# Editing a nanobody against a phage related protein

The target is a phage related protein from Pseudomonadota.

Target sequence: MTGGKYDDYLEQRGRLIILQQLACEFNGHMHEERIQGILDRYLISRSIEWVRTQLRKLSELGAVKLQQDGGKLIAGLTRVGRDHIERRSPLDGVAWPDDEA

Starting nanobody, numbered sequentially: QVQLVESGGGMVQPGGSLRLSCAASGFTVSRYTMSWVRRAPGKGPEWVSYILSRSGELLYADSVKGRFTISRDNAKNTLYLQMNSLKPEDTALYYCARIDNRDPPLDYWGQGTQVTVSS

Backbone model:
């Protein structure tokens, strides 16, 4: 459980970034450490455990499919996740992509 | 062209105050979620405050809550950060940022303004 609206905002934005970056992956999958590094480039510098929390939430929403490799998570984008980032069907707890006009 | 120009940094003693300004051009600040982010020496970046688009709701990291106030002046298209009761741990390069959740996301920020709090 997050500690307030600030934490909620950061998590919801982080979840959106994860989905958007997965959509760009050639093989459709990304290891948790690479996800952590991507979030850091967007100035969301958080622990791997924080990243795992976001991935599990996205999996609960049906937005990603998770696999394990040596105790580390690998995330793959689902159609549900793609529908969110393409603004076809909103997911609770994930920031909505900005409408550019 | 989106531009953000931060100013108002400087050296101040603990307990002092500073007001940072961020002059924005190329977009209307009230249409976007705006934020202040800081990067302290040897530490990762920290989003210290947000002002949410349209609604104007204010969000603060626990580390600055009660001491910092984010605001905007829509007529001047300018974002502010009022920093009171400054502590040495507030020493950092402070950036103004426009949050852009487009695909792919592209946040805009300026060159930053240095805040140094020391005896």

Nothing here is measured in a lab: every structure and outcome is a computer prediction.

## CDR3 and CDR2

The first design makes the nanobody edits I99E/D103L/P105L, all in CDR3. I99 rests against target R13, D103 against target Q20, and P105 against target Q20 and Y42. Predicted binding is far weaker than at the start. No reliable pose emerges, so contacts cannot explain the loss, and the edits are dropped.

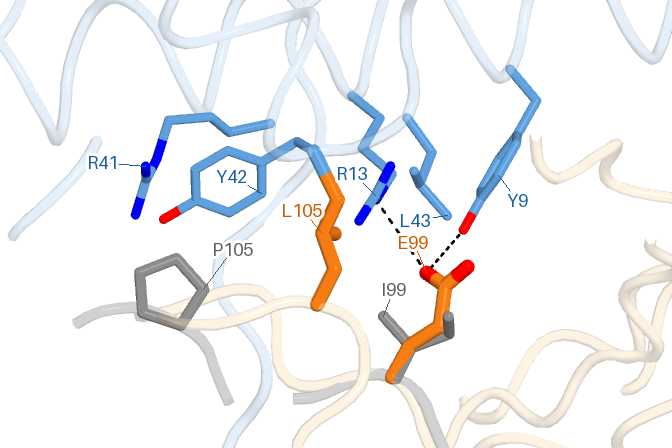
P105L and I99E near target R13 and Y42, with the old binder overlaid on the new pose (old side chains gray, new orange, target blue). Only one of the repeated predictions is pictured each time, with dashes for its possible hydrogen bonds; the description keeps to bonds found in a majority of the models.

Next comes L59F/R102N/D107S. L59, in CDR2, touches target K5, Y6 and Y9, while R102 and D107 form salt bridges with target E100 and R13, respectively. With these edits, the computed verdict is severe impairment. The pose is uncertain, though losing two charge pairs could contribute.

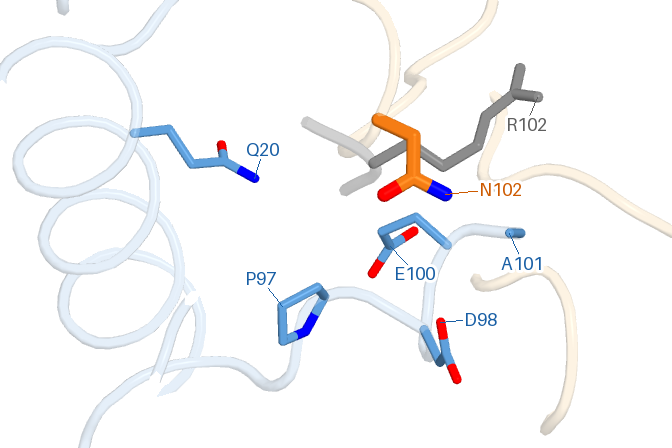
R102N near target Q20, D98 and E100.

N101L replaces an asparagine that hydrogen bonds to target R13 and touches target L16 and D98. Against the starting design, it ranks lower for predicted binding. Leucine contacts target R13, L16, P97 and D98, but the hydrogen bonds to target R13 and Q20 disappear. The added packing apparently fails to repay that loss here.

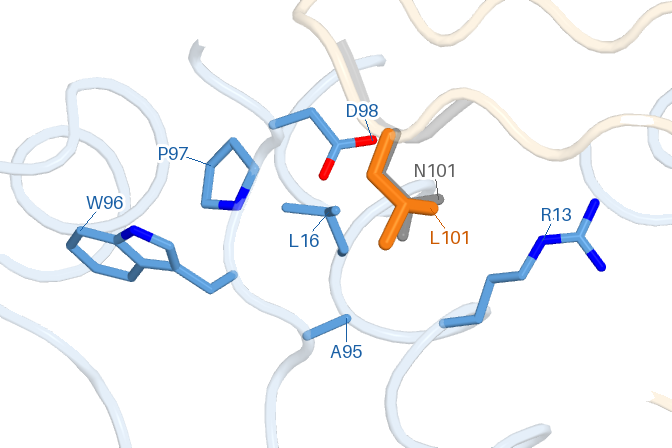
N101L near target R13, L16, P97 and D98.

I99M/D100G/D103I changes the residues beside target R13, D98 and Q20, respectively. The model reports greatly impaired binding and no dependable pose. Glycine may loosen the loop, but the three effects cannot be separated.

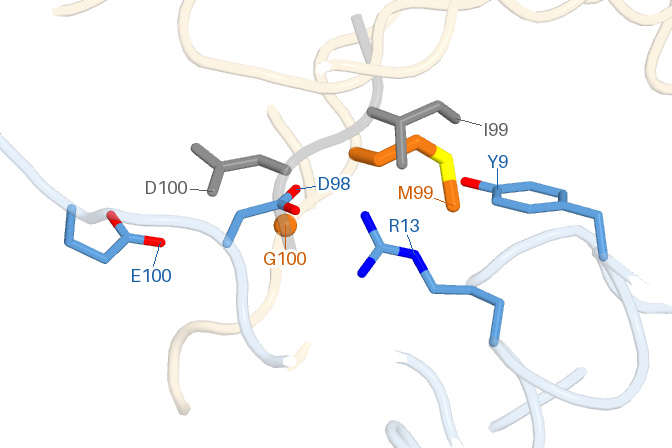
I99M and D100G near target R13 and D98.

I99E/R102Y/P105M alters the contact with target R13, the salt bridge to target E100 and the proline against target Y42. With these in place, predicted binding falls sharply. The nanobody cannot be placed reliably, leaving the cause open.

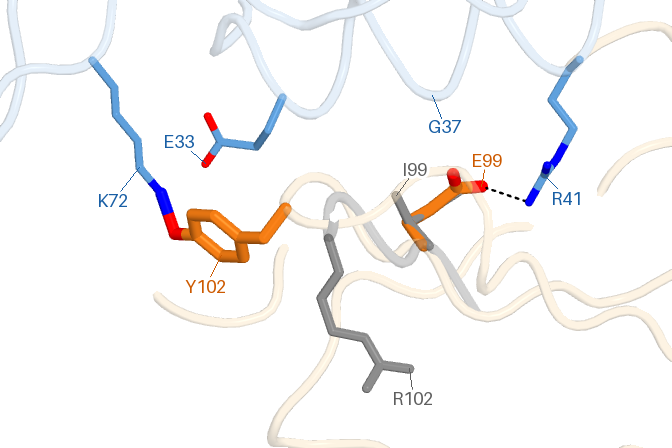
R102Y and I99E with target E33, R41 and K72, the old binder overlaid on the new pose.

D100S removes a negative charge close to another, target D98. Its predicted binding is on par with the starting design, which remains the best so far. Serine only grazes target R13 and D98, and easing the repulsion seems to gain little by itself.

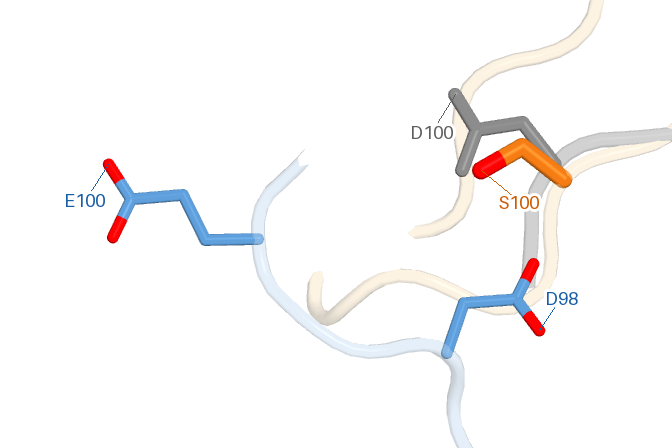
D100S near target D98 and E100.

Y50F/D100S/N101L combines the earlier edits near target D98 and R13 with removal of the hydroxyl from Y50, which lies against target Y6 and Y9. The computed verdict is improvement, and all three edits carry forward.

F50 now also reaches target L10. L101 sits against target R13, L16 and P97, with backbone hydrogen bonds to target Q20 and D99, and S100 also bonds to target D99. Since D100S alone is neutral and N101L alone is unfavorable, the gain may come from better nonpolar packing at F50, from the edits working together, or both.

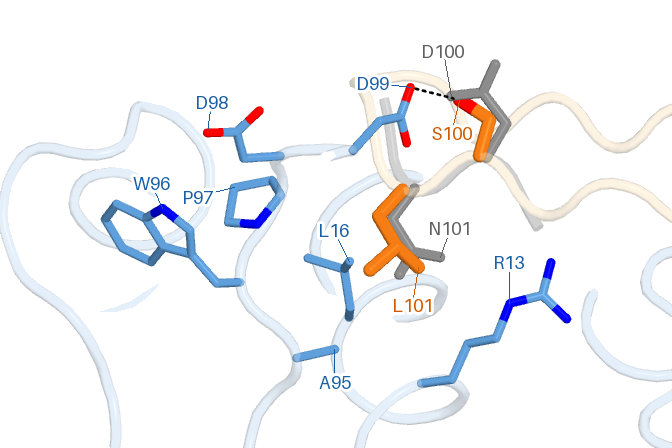
N101L and D100S near target R13, L16, P97 and D99.

## The contact with target R13

I99D puts a negative charge where isoleucine leans on target R13. Compared with the best design so far, it ranks lower for predicted binding. The aspartate gains a salt bridge to target R13 and a hydrogen bond to target Y9. However, nanobody D107 loses its own bridge to that arginine, and P105 loses its backbone bond to target Y42. The new charge pair appears to displace an existing one.

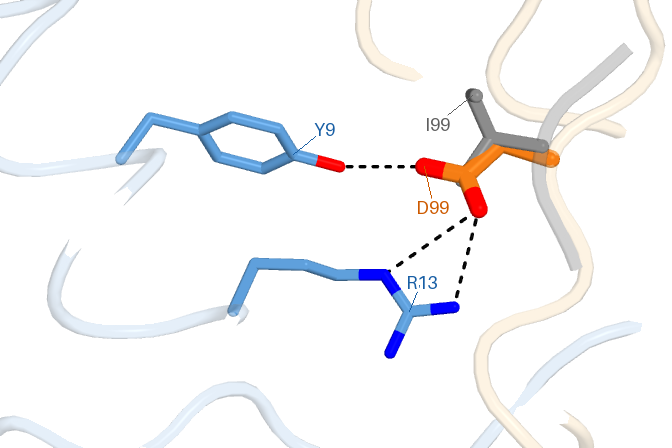
I99D beside target Y9 and R13.

I99E tries a longer acid in place of the same isoleucine beside target R13. The prediction is greatly impaired binding, without a trustworthy pose. Both acids fare poorly, suggesting that this position suits nonpolar packing against the arginine. I99E may therefore have contributed to the earlier losses too.

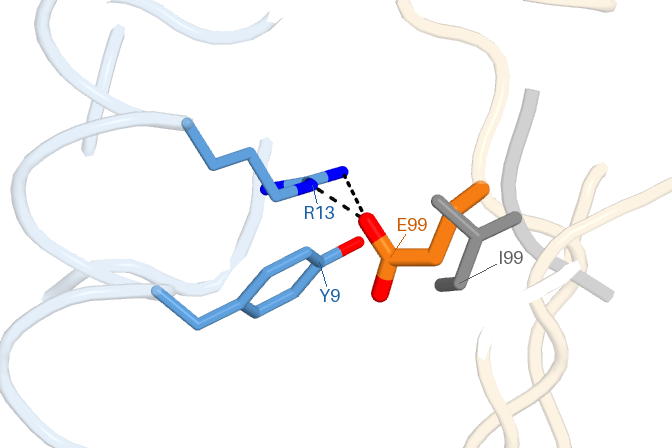
I99E beside target Y9 and R13.

## The nanobody's loop arginines

In R54K/L59E/R102H, R54 has no steady partner, L59 covers target K5, Y6 and Y9, and R102 now touches target D99 near the like charge of target R87. With these edits, predicted binding drops steeply. No pose is dependable, but a charge against the two target tyrosines is one plausible cost.

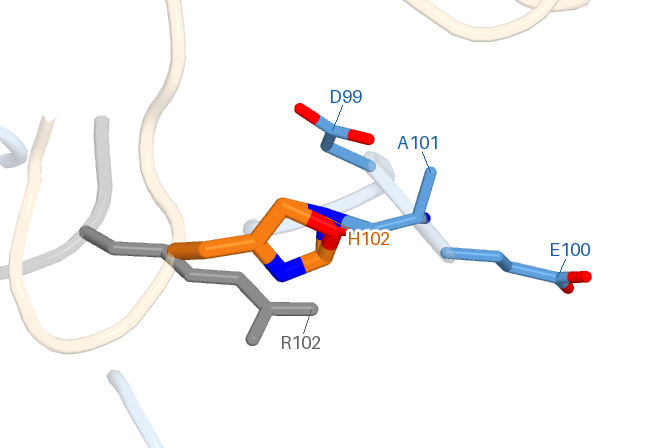
R102H with target D99, E100 and A101, the old binder overlaid on the new pose.

R31F/R54Q/R102L replaces those two arginines and R31 in CDR1, which just brushes target D99 and E100. Binding is expected to be far weaker than for the best design so far. The pose is unresolved, though removing three positive charges may reduce attraction to the target's acidic tail.

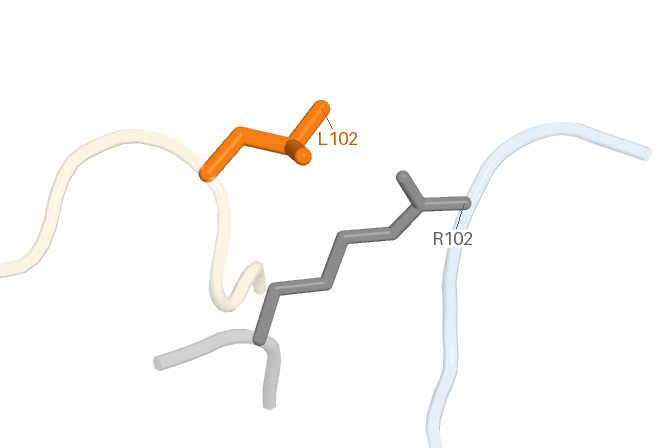
R102L, with the old binder overlaid on the new pose and no target residues drawn.

F50V/R54Y/R102E shrinks the side chain against target Y6, Y9 and L10, replaces the unpartnered R54, and reverses the charge beside target D99. The modelled verdict is severe impairment, with no convincing pose. Lost aromatic packing and charge repulsion are both possible causes.

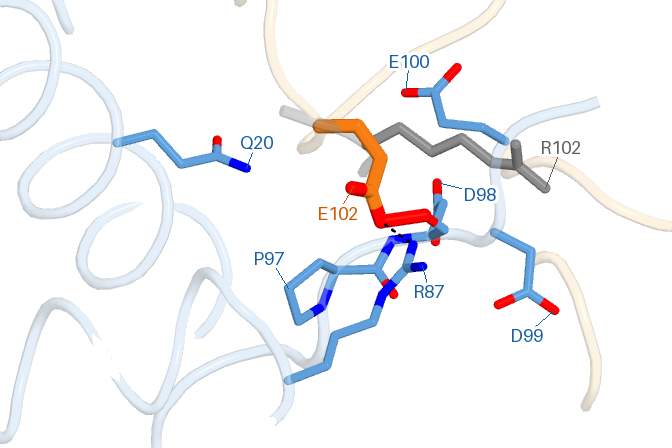
R102E near target R87, D98, D99 and E100.

## Around the target's tyrosines

P105D replaces the proline that touches target Q20 and Y42 and bonds to the latter through its backbone. Set against the best design so far, it ranks higher for predicted binding and is kept. Aspartate hydrogen bonds to target Y42 while still resting against it. Nanobody P104 gains contacts with target I17 and Y42, and R102 recovers a backbone bond to target Q20, suggesting that the loop settles into a closer fit.

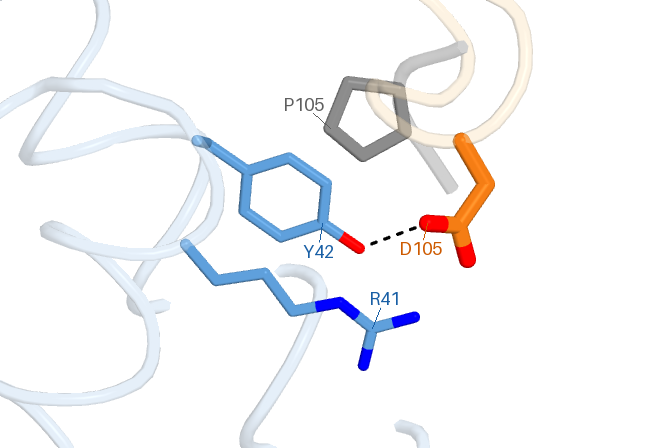
P105D near target R41 and Y42, the old binder overlaid on the new pose.

L59Y enlarges the leucine lying against target K5, Y6 and Y9. With tyrosine in place, predicted binding falls sharply, and no reliable pose remains. The ring may be too bulky here. Together with the designs containing L59F and L59E, this suggests a preference for a medium-sized nonpolar side chain.

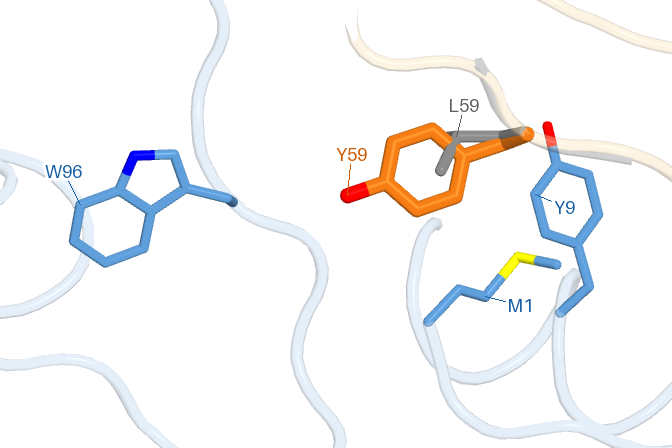
L59Y with target M1, Y9 and W96, the old binder overlaid on the new pose.

I99E/P104L/D105L changes the isoleucine on target R13, the proline on target I17 and Y42, and the aspartate bonded to target Y42. Computed binding is far weaker than for the best design so far, and the pose is uncertain. I99E alone causes a similarly large drop, so this says little about either leucine.

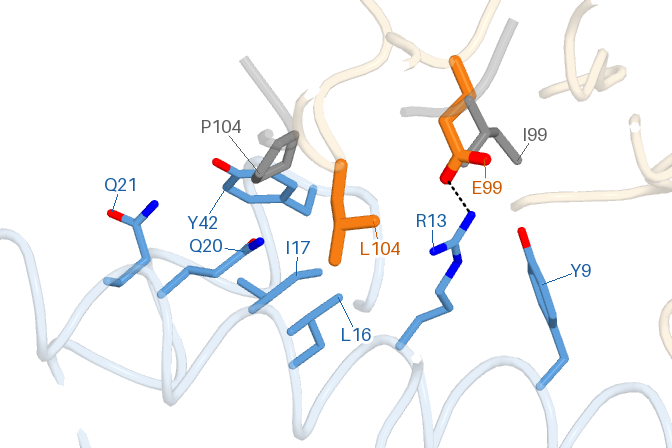
P104L and I99E near target R13, I17 and Y42.

D105T swaps the aspartate bonded to target Y42 for a neutral, branched side chain. The predicted verdict is impairment, so aspartate stays. Threonine still touches target Y42 but makes no hydrogen bond, which suggests that the bond matters beyond contact alone.

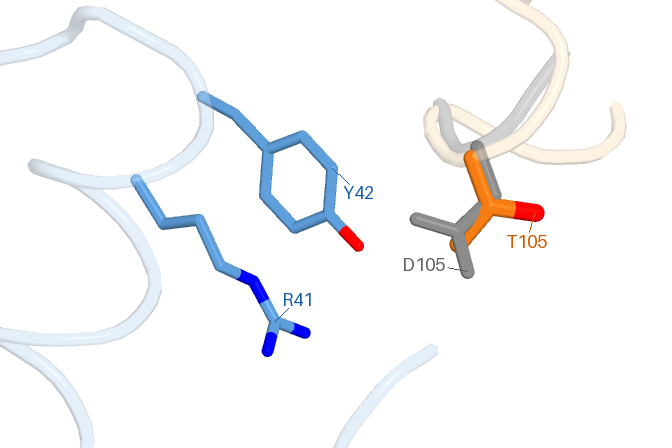
D105T near target R41 and Y42.

## The whole interface

The best design overall carries Y50F/D100S/N101L/P105D. It is predicted to bind far better than the starting nanobody, with a confidently modelled interface.

Final sequence: QVQLVESGGGMVQPGGSLRLSCAASGFTVSRYTMSWVRRAPGKGPEWVSFILSRSGELLYADSVKGRFTISRDNAKNTLYLQMNSLKPEDTALYYCARISLRDPDLDYWGQGTQVTVSS

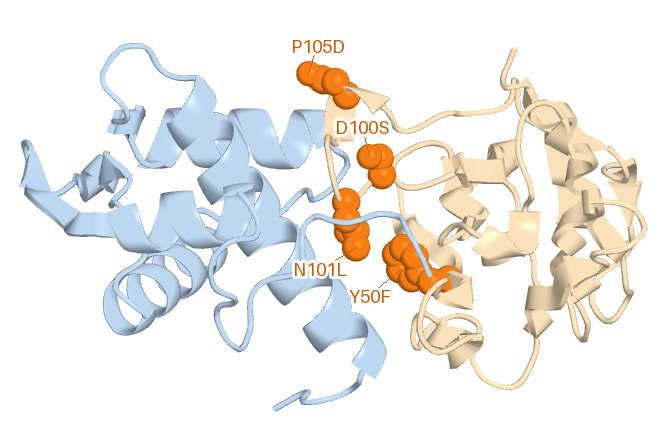
The final complex, with the target pale blue, the nanobody pale orange and the edited side chains as orange spheres.

The predictions favor a nonpolar surface against target Y6, Y9 and L10, supplied by nanobody W47, F50, L52, L59 and A61. Framework residues P45, W47 and W109 cover target L43. Around target R13, they favor isoleucine at nanobody position 99 and aspartate at 107, with leucine at 101 favored only alongside F50 and S100.

Polar contacts complete the modelled fit. Position 105 does best with an aspartate that hydrogen bonds to target Y42, while nanobody S100 bonds to target D99. Nanobody E57 and R54 form salt bridges with target K5 and D98, respectively.

The predictions argue against acids at nanobody position 99, tyrosine at 59 and threonine in place of D105. They also lean toward keeping R102, although every design that replaces it changes other residues too.